Shaping a minibinder against a Caulifigura coniformis nickel uptake protein

A leucine on one of the target's strands lay beneath three side chains of the starting binder's first helix. The target was the nickel uptake substrate-specific transmembrane region from Caulifigura coniformis, possibly just one domain of it, and the binder had 78 residues. Nothing was measured at the bench: all structures and effects on binding were predicted by a model.

Target sequence: MGVNIPMQSAFRTRPGAAATLALAAFMIAGCSSEDPWKKNRPPVYTTTGIVEVDGRPIEGVTVLFQPVDADKGKPGTAVTDRNGAFTAQTFDPGDGLTEGTHRVSLSKTVMLDKQGNEVKEIREPGDAKETHMIAKKFGAFETSGIEVQIKSDGSNELETFKVTGR

Starting binder: MMKFIKKYFKFRQKLVSARPSEDAKEKLFDKFIAEVSASGELSDEELAAFKEEVKKLVKSDNPSNFHINPNEIISRVR

Predicted structure:
């Protein structure tokens, strides 16, 4: 009665082939559109570019991407590396941008002391003043004059963003 | 939503470029969270989730290599 756990004779004559098939089917089913996390994540497409300020690539530039159609796109972000290059992200590192037109803003601020030297360490909040390294018009989507089109048919290598420091 | 994201990257840039002292970091963090809270752009749940992720950035030894994705965090709660 209590030991009437069915003998695994069928279990012994069925090696792990069925479990292997179930694992394979389960992995394929894991790409289902019913996945709850996909509800809020439109497709993204790899997007790269370069920023030059006064003809020089600049590290640490914040690049923001505002979709023109906010109902279909999501904001994108990037920060330039030591070569002035960036890989945009929306949800995961380097995953890219949603399809469509994005307005672009570019900004970099540094903290300067009263003598105009770049502050390497802030002791008190009033020790330094924010200084814009890129002309302020590029730091707003409405005034930057920069838009990019993101296509769904492959990776997007953007034209270099050439902006001024003043 | 974009105002919040711009505020975050401005705050991050201060941590990366100026390397504030621990006391200055706390003051900057408190000011940043207060500004985001006052903006009304995030629900209480969204703000709490985001605040916890930003704390990790503030405590990081190398903030230039610590990346927070605002969209990912907000998408968890929406």

That leucine was the target's L64, touched by binder residues M2, K6 and F9. The binder loop after the first helix ran alongside the target's E121 and I122, while binder N69 and N71 hydrogen-bonded to the backbone around the target's T90. Each candidate was compared with the parent sequence, meaning the best design up to that point. All mutations were in the binder.

The first candidate carried S75R, in the fourth helix, where serine had grazed the target's R41. Following this mutation, the binder was predicted to bind less tightly. No reliable pose emerged for the arginine, so contacts could not explain the result, and the starting design remained the parent sequence.

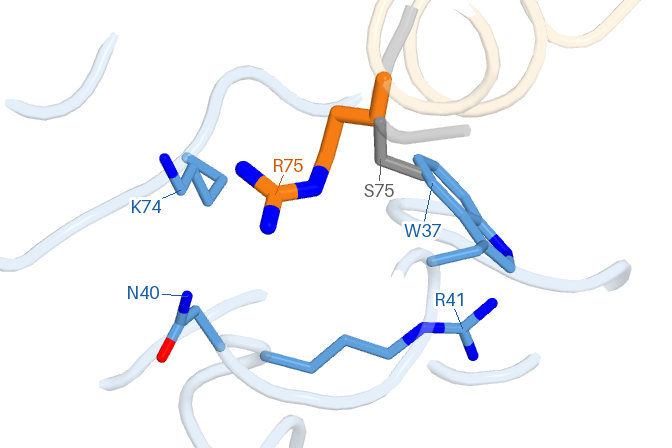
S75R near target W37, N40, R41 and K74, with the old side chain in gray, the new one in orange and target residues in blue. These views use one predicted model apiece and draw its polar contacts as dashes; the discussion ignores those that don't recur across predictions.

P20Y changed a proline, in the loop after the first helix, that had only brushed the target's I122. The variant showed much better predicted binding. Tyrosine packed against I122, binder A18 settled against the target's K120, and binder Q13 gained hydrogen bonds to the target's T62 and S107 backbone. The aromatic ring probably covered the hydrophobic isoleucine more fully, and removing proline may have let the loop adjust. P20Y entered the parent sequence.

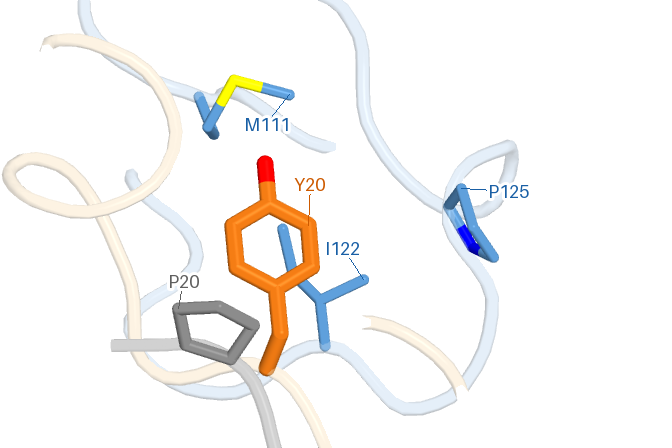
P20Y with target M111, I122 and P125.

S75R was then tried on this new parent sequence, in which the serine lightly touched the target's W37. Its predicted affinity came out about even. Arginine packed on the target's R41 and F91, but repulsion from the positively charged R41 may have offset that packing. Serine stayed.

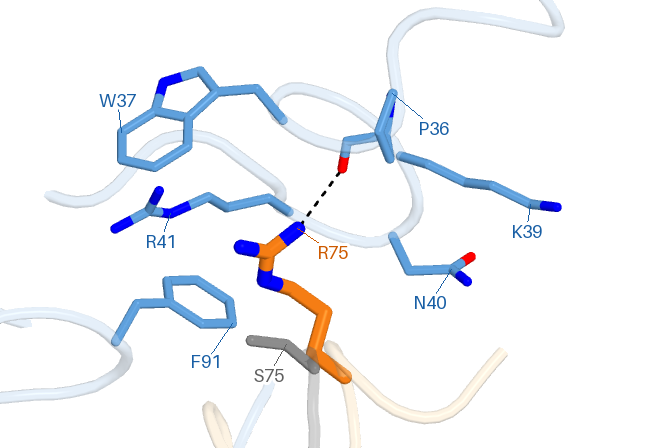
S75R with target W37, R41 and F91.

Q13E altered a first-helix glutamine that hydrogen-bonded to the target's T62, T109 and the backbone of S107 and T109, and packed on K108. With it introduced, binding was expected to improve. Glutamate hydrogen-bonded to the side chains of T62, S107 and T109 and kept the T109 backbone bond. Elsewhere, binder K14 formed a salt bridge with the target's E130. A carboxylate is a strong hydrogen-bond acceptor, which probably suited this cluster of hydroxyl donors. Q13E was carried forward.

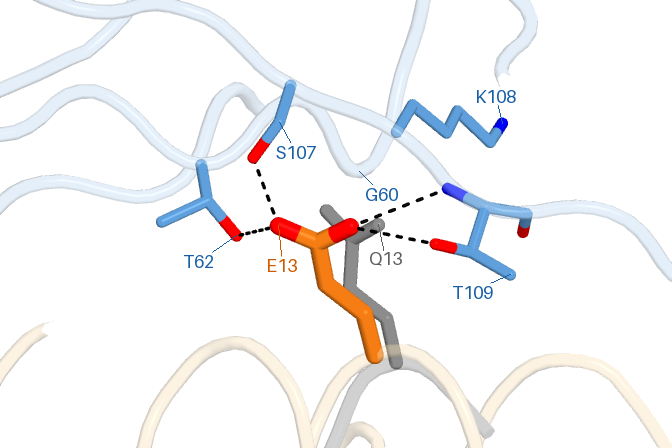
Q13E with target T62, S107, K108 and T109.

The next candidate combined K14L and H67Y. K14, on the first helix, had that salt bridge with E130, while H67, in a loop, had no lasting target contact. Following both mutations, the binder was predicted to bind about as tightly as before. Leucine packed on the target's T109 and E130, and tyrosine hydrogen-bonded to T77 and packed on V79 and Q89. Gains and losses may have cancelled, or both mutations may have been neutral. The pair was not kept.

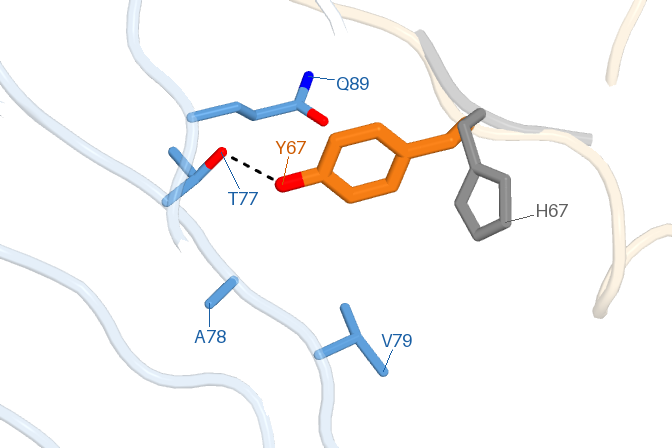
H67Y with target T77, A78, V79 and Q89.

F9A and R12W came together on the first helix. F9 had rested on the target's T62, L64 and T77, whereas R12 had scarcely reached V79. This variant showed much poorer predicted binding. Alanine retained only L64, tryptophan packed on V79, and contacts were lost as far away as the target's W37 and F91. Uncovering the strand surface beneath the phenylalanine was a plausible cause, but the bulky tryptophan could also have contributed. Both were discarded.

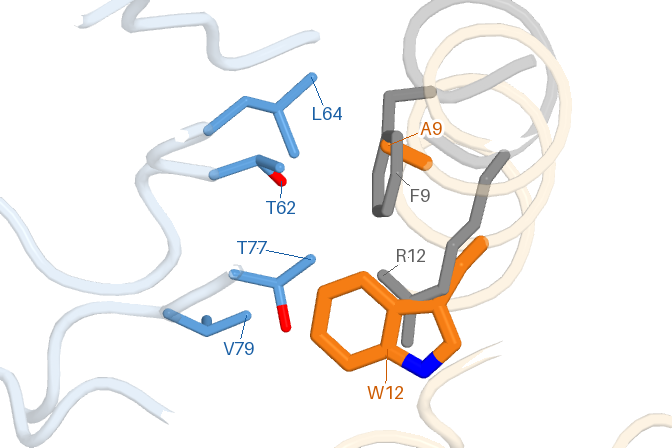
F9A and R12W with target T62, L64, T77 and V79.

H67Y was next tested alone, again replacing a histidine without a steady target partner. Its computed affinity was roughly level with that of the parent sequence. Tyrosine hydrogen-bonded to the target's T77 and to the backbone of T77 and A78, and packed on V79 and Q89. These added contacts apparently brought no net benefit, and histidine stayed.

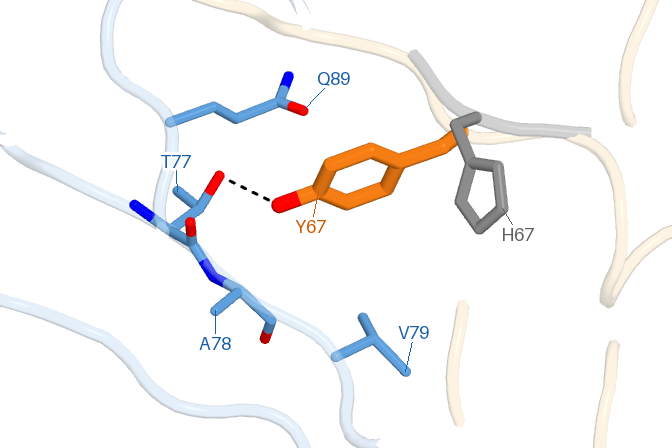
H67Y with target T77, A78, V79 and Q89.

I68V shortened the neighboring loop residue, which also lacked a persistent target contact. With valine there, binding was expected to weaken. Valine made no contact either, so the interface offered no explanation, though isoleucine may have helped support the loop carrying binder N69. The mutation was dropped.

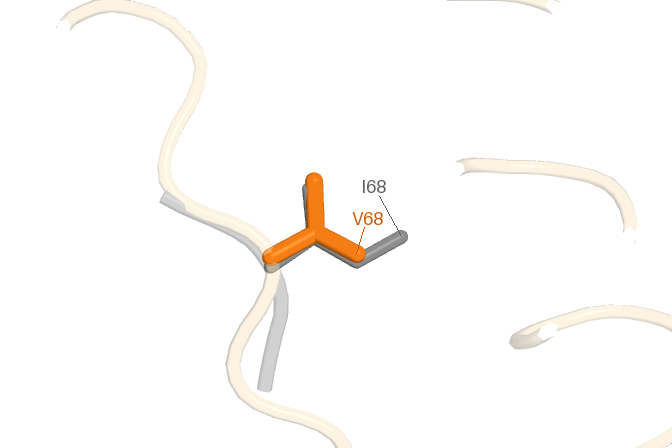
I68V, with no target residue close enough to be drawn.

Another candidate paired K14L with E45R. K14 was still salt-bridged to the target's E130, and E45, in the third helix, had no regular target contact. Following these mutations, the binder was predicted to bind more tightly. Leucine packed against E130, while R45 remained out of contact. Leucine's helix-forming tendency or the charge reversal at position 45 might have helped, but neither mutation was tested alone. Both joined the parent sequence.

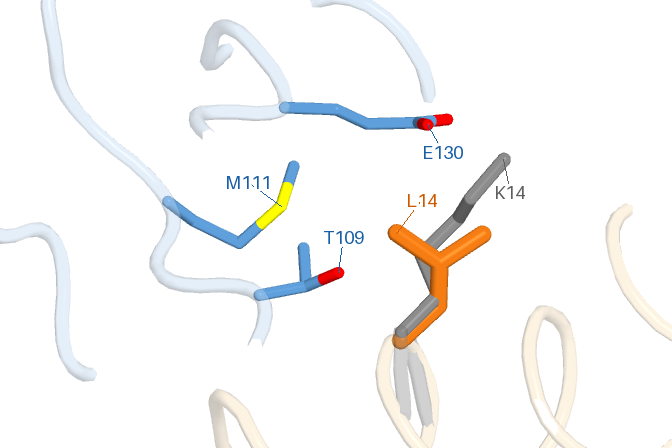
K14L with target T109, M111 and E130.

H67Y was tried on this updated parent sequence, where the histidine still had no stable hold on the target. The variant showed poorer predicted binding. Tyrosine hydrogen-bonded to the target's T77 and packed on Q89, while binder E13 lost its packing on T62 and binder A24 lost the target's E124 and P125. Tyrosine may have shifted the binder enough to trade old contacts for new, with the balance depending on the surrounding sequence. It was not adopted.

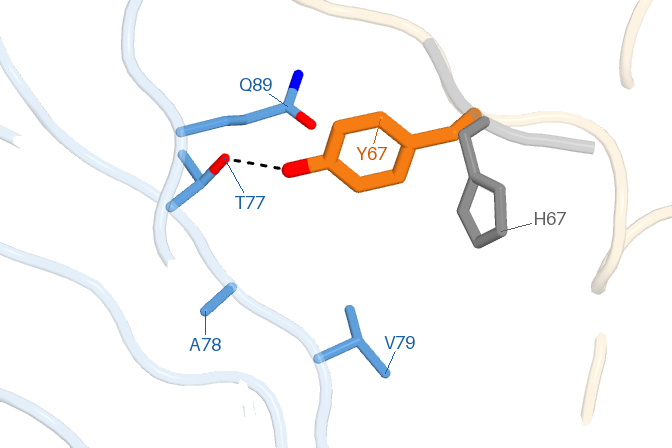
H67Y with target T77, A78, V79 and Q89.

A38K replaced a second-helix alanine that had no consistent contact with the target. The modelled affinity came out about even. Lysine found no partner either, suggesting that this position lay outside the interface. The parent sequence was unchanged.

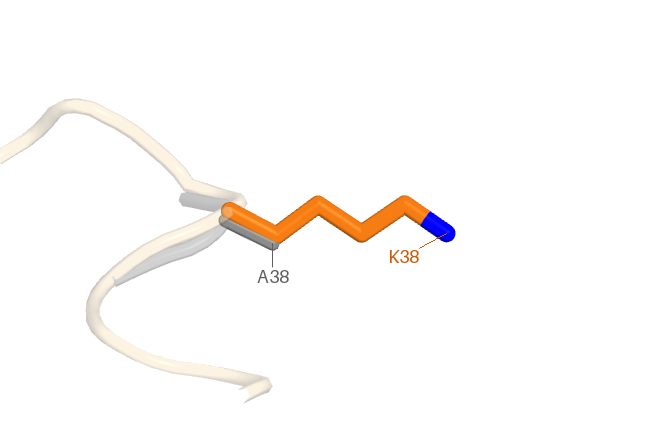
A38K, with no target residue near enough to show.

L15I exchanged a first-helix leucine, also without steady target contact, for its isomer. With this mutation, binding was expected to stay about the same. Isoleucine likewise stayed off the target, and although binder N71 lost its packing on the target's F91, the conservative swap seemed to be tolerated. Leucine was retained.

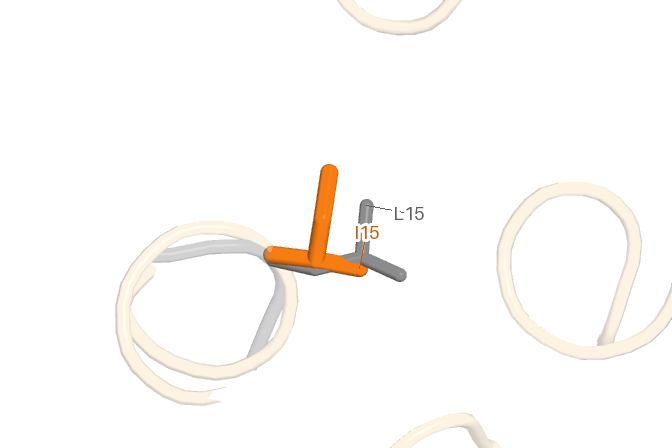
L15I, with no target residue within drawing distance.

S17T added a methyl group at the end of the first helix, where serine skimmed the target's T109, V110, M111 and V119. Following this mutation, the binder was predicted to bind less tightly. Threonine made similarly faint contacts, now including the target's E118, while binder E13 shifted its packing from T62 and S107 to T109. Even this small addition may have nudged the helix out of place. Serine stayed.

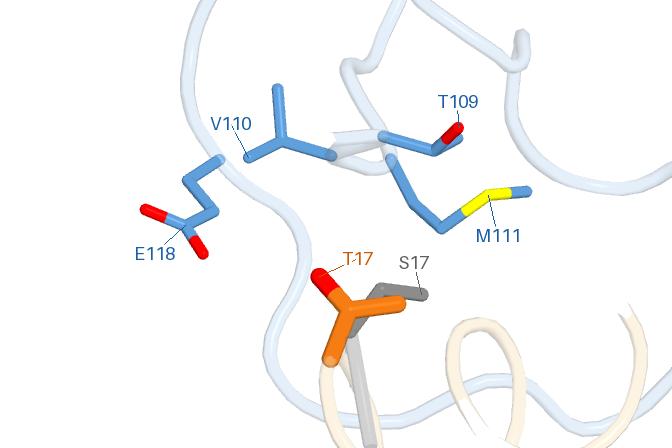
S17T with target T109, V110, M111 and E118.

K6N replaced a first-helix lysine that, in this parent sequence, only lightly touched the target's L64, G139 and A140. The variant showed much poorer predicted binding. Asparagine packed on L64, so the contacts did not account for the drop. Asparagine is less favorable in helices than lysine and may have unsettled this one. The mutation was set aside.

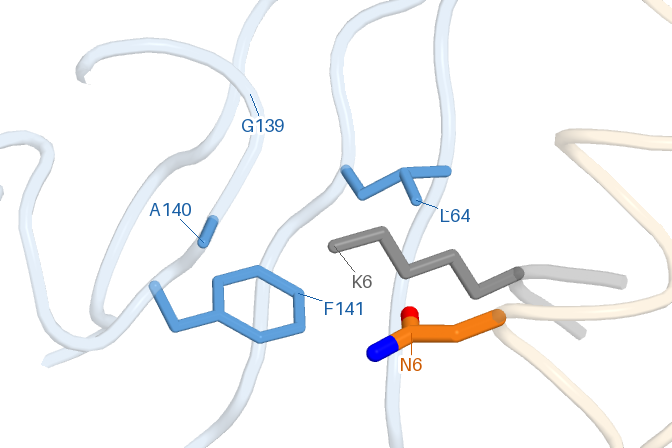
K6N with target L64, G139, A140 and F141.

R19N changed a loop arginine that packed on the target's E121 and made backbone-to-backbone hydrogen bonds with K120 and I122. Its predicted affinity came out about even. Asparagine kept both backbone bonds and hydrogen-bonded to E121, suggesting that the main chain did most of the work here. Arginine remained.

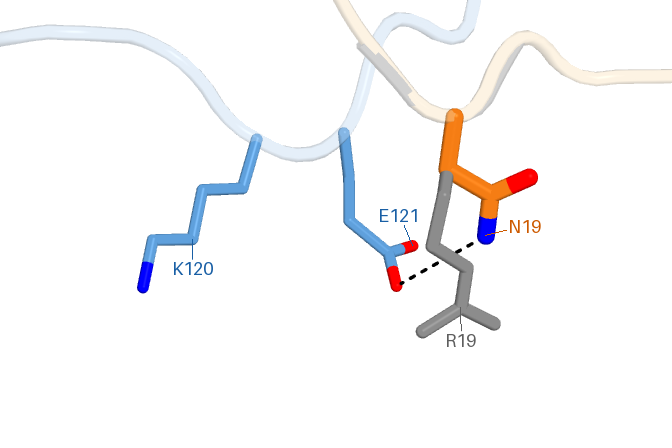
R19N with target K120 and E121.

S17R put a long, charged side chain in place of the serine that grazed the target's T109, V110, M111 and V119. With it introduced, binding was expected to weaken greatly. Arginine packed on V110 and formed a salt bridge with the target's E118, but sat close to the positive K108 and K120. Binder E13 lost its hydrogen bonds to T62 and S107. As with threonine, extra bulk probably disturbed the seating of E13, here with charge repulsion added. The mutation was rejected.

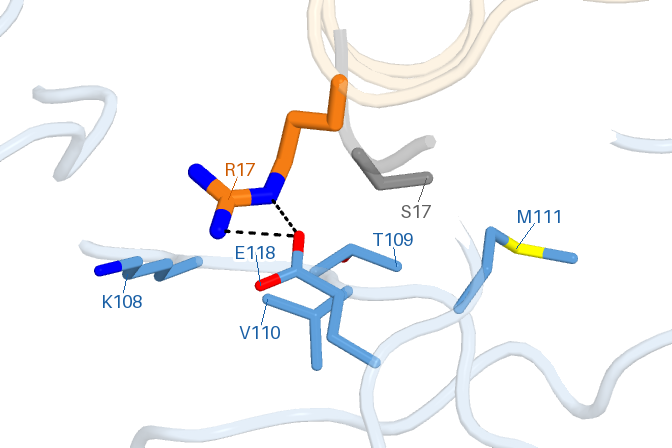
S17R with target K108, T109, V110, M111 and E118.

The best design overall carried Q13E, K14L, P20Y and E45R. It was predicted to bind far better than the starting design, and its interface was modelled with confidence.

Final binder: MMKFIKKYFKFRELLVSARYSEDAKEKLFDKFIAEVSASGELSDRELAAFKEEVKKLVKSDNPSNFHINPNEIISRVR

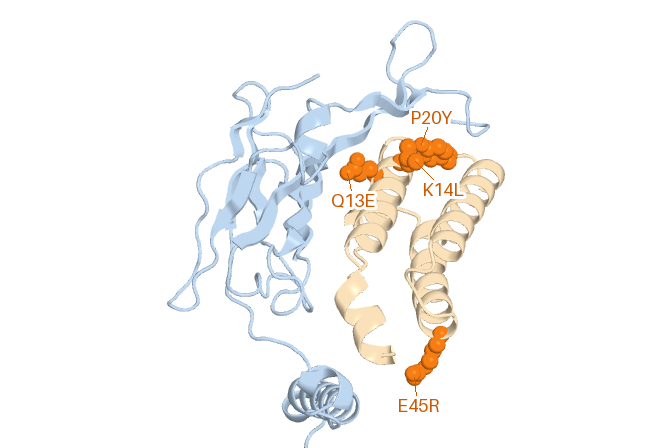
The final complex, with the target in pale blue, the binder in pale orange and side chains that differ from the start as orange spheres.

For this target, the predictions favored a binder helix laid across the strands, with glutamate at position 13 accepting hydrogen bonds from the target's T62, S107 and T109. Binder M2 and I5 supplied hydrophobic cover around the target's P75, and F9 covered T62, L64 and T77, although its importance was never isolated. In the following loop, the predictions favored tyrosine at 20 against the target's I122, beside backbone pairing that accepted either arginine or asparagine at 19. Binder N69 and N71, never varied, held the backbone around the target's T90. Leucine at 14 and arginine at 45 were favored as a pair.

The predictions also favored keeping a small serine at binder position 17, lysine at 6 and isoleucine at 68, despite their faint or absent contacts. They argued against adding bulk at 17, especially a positive charge near the target's K108 and K120, and against combining F9A with R12W. Tyrosine at 67 and arginine at 75 could reach more of the target, but neither improved predicted binding.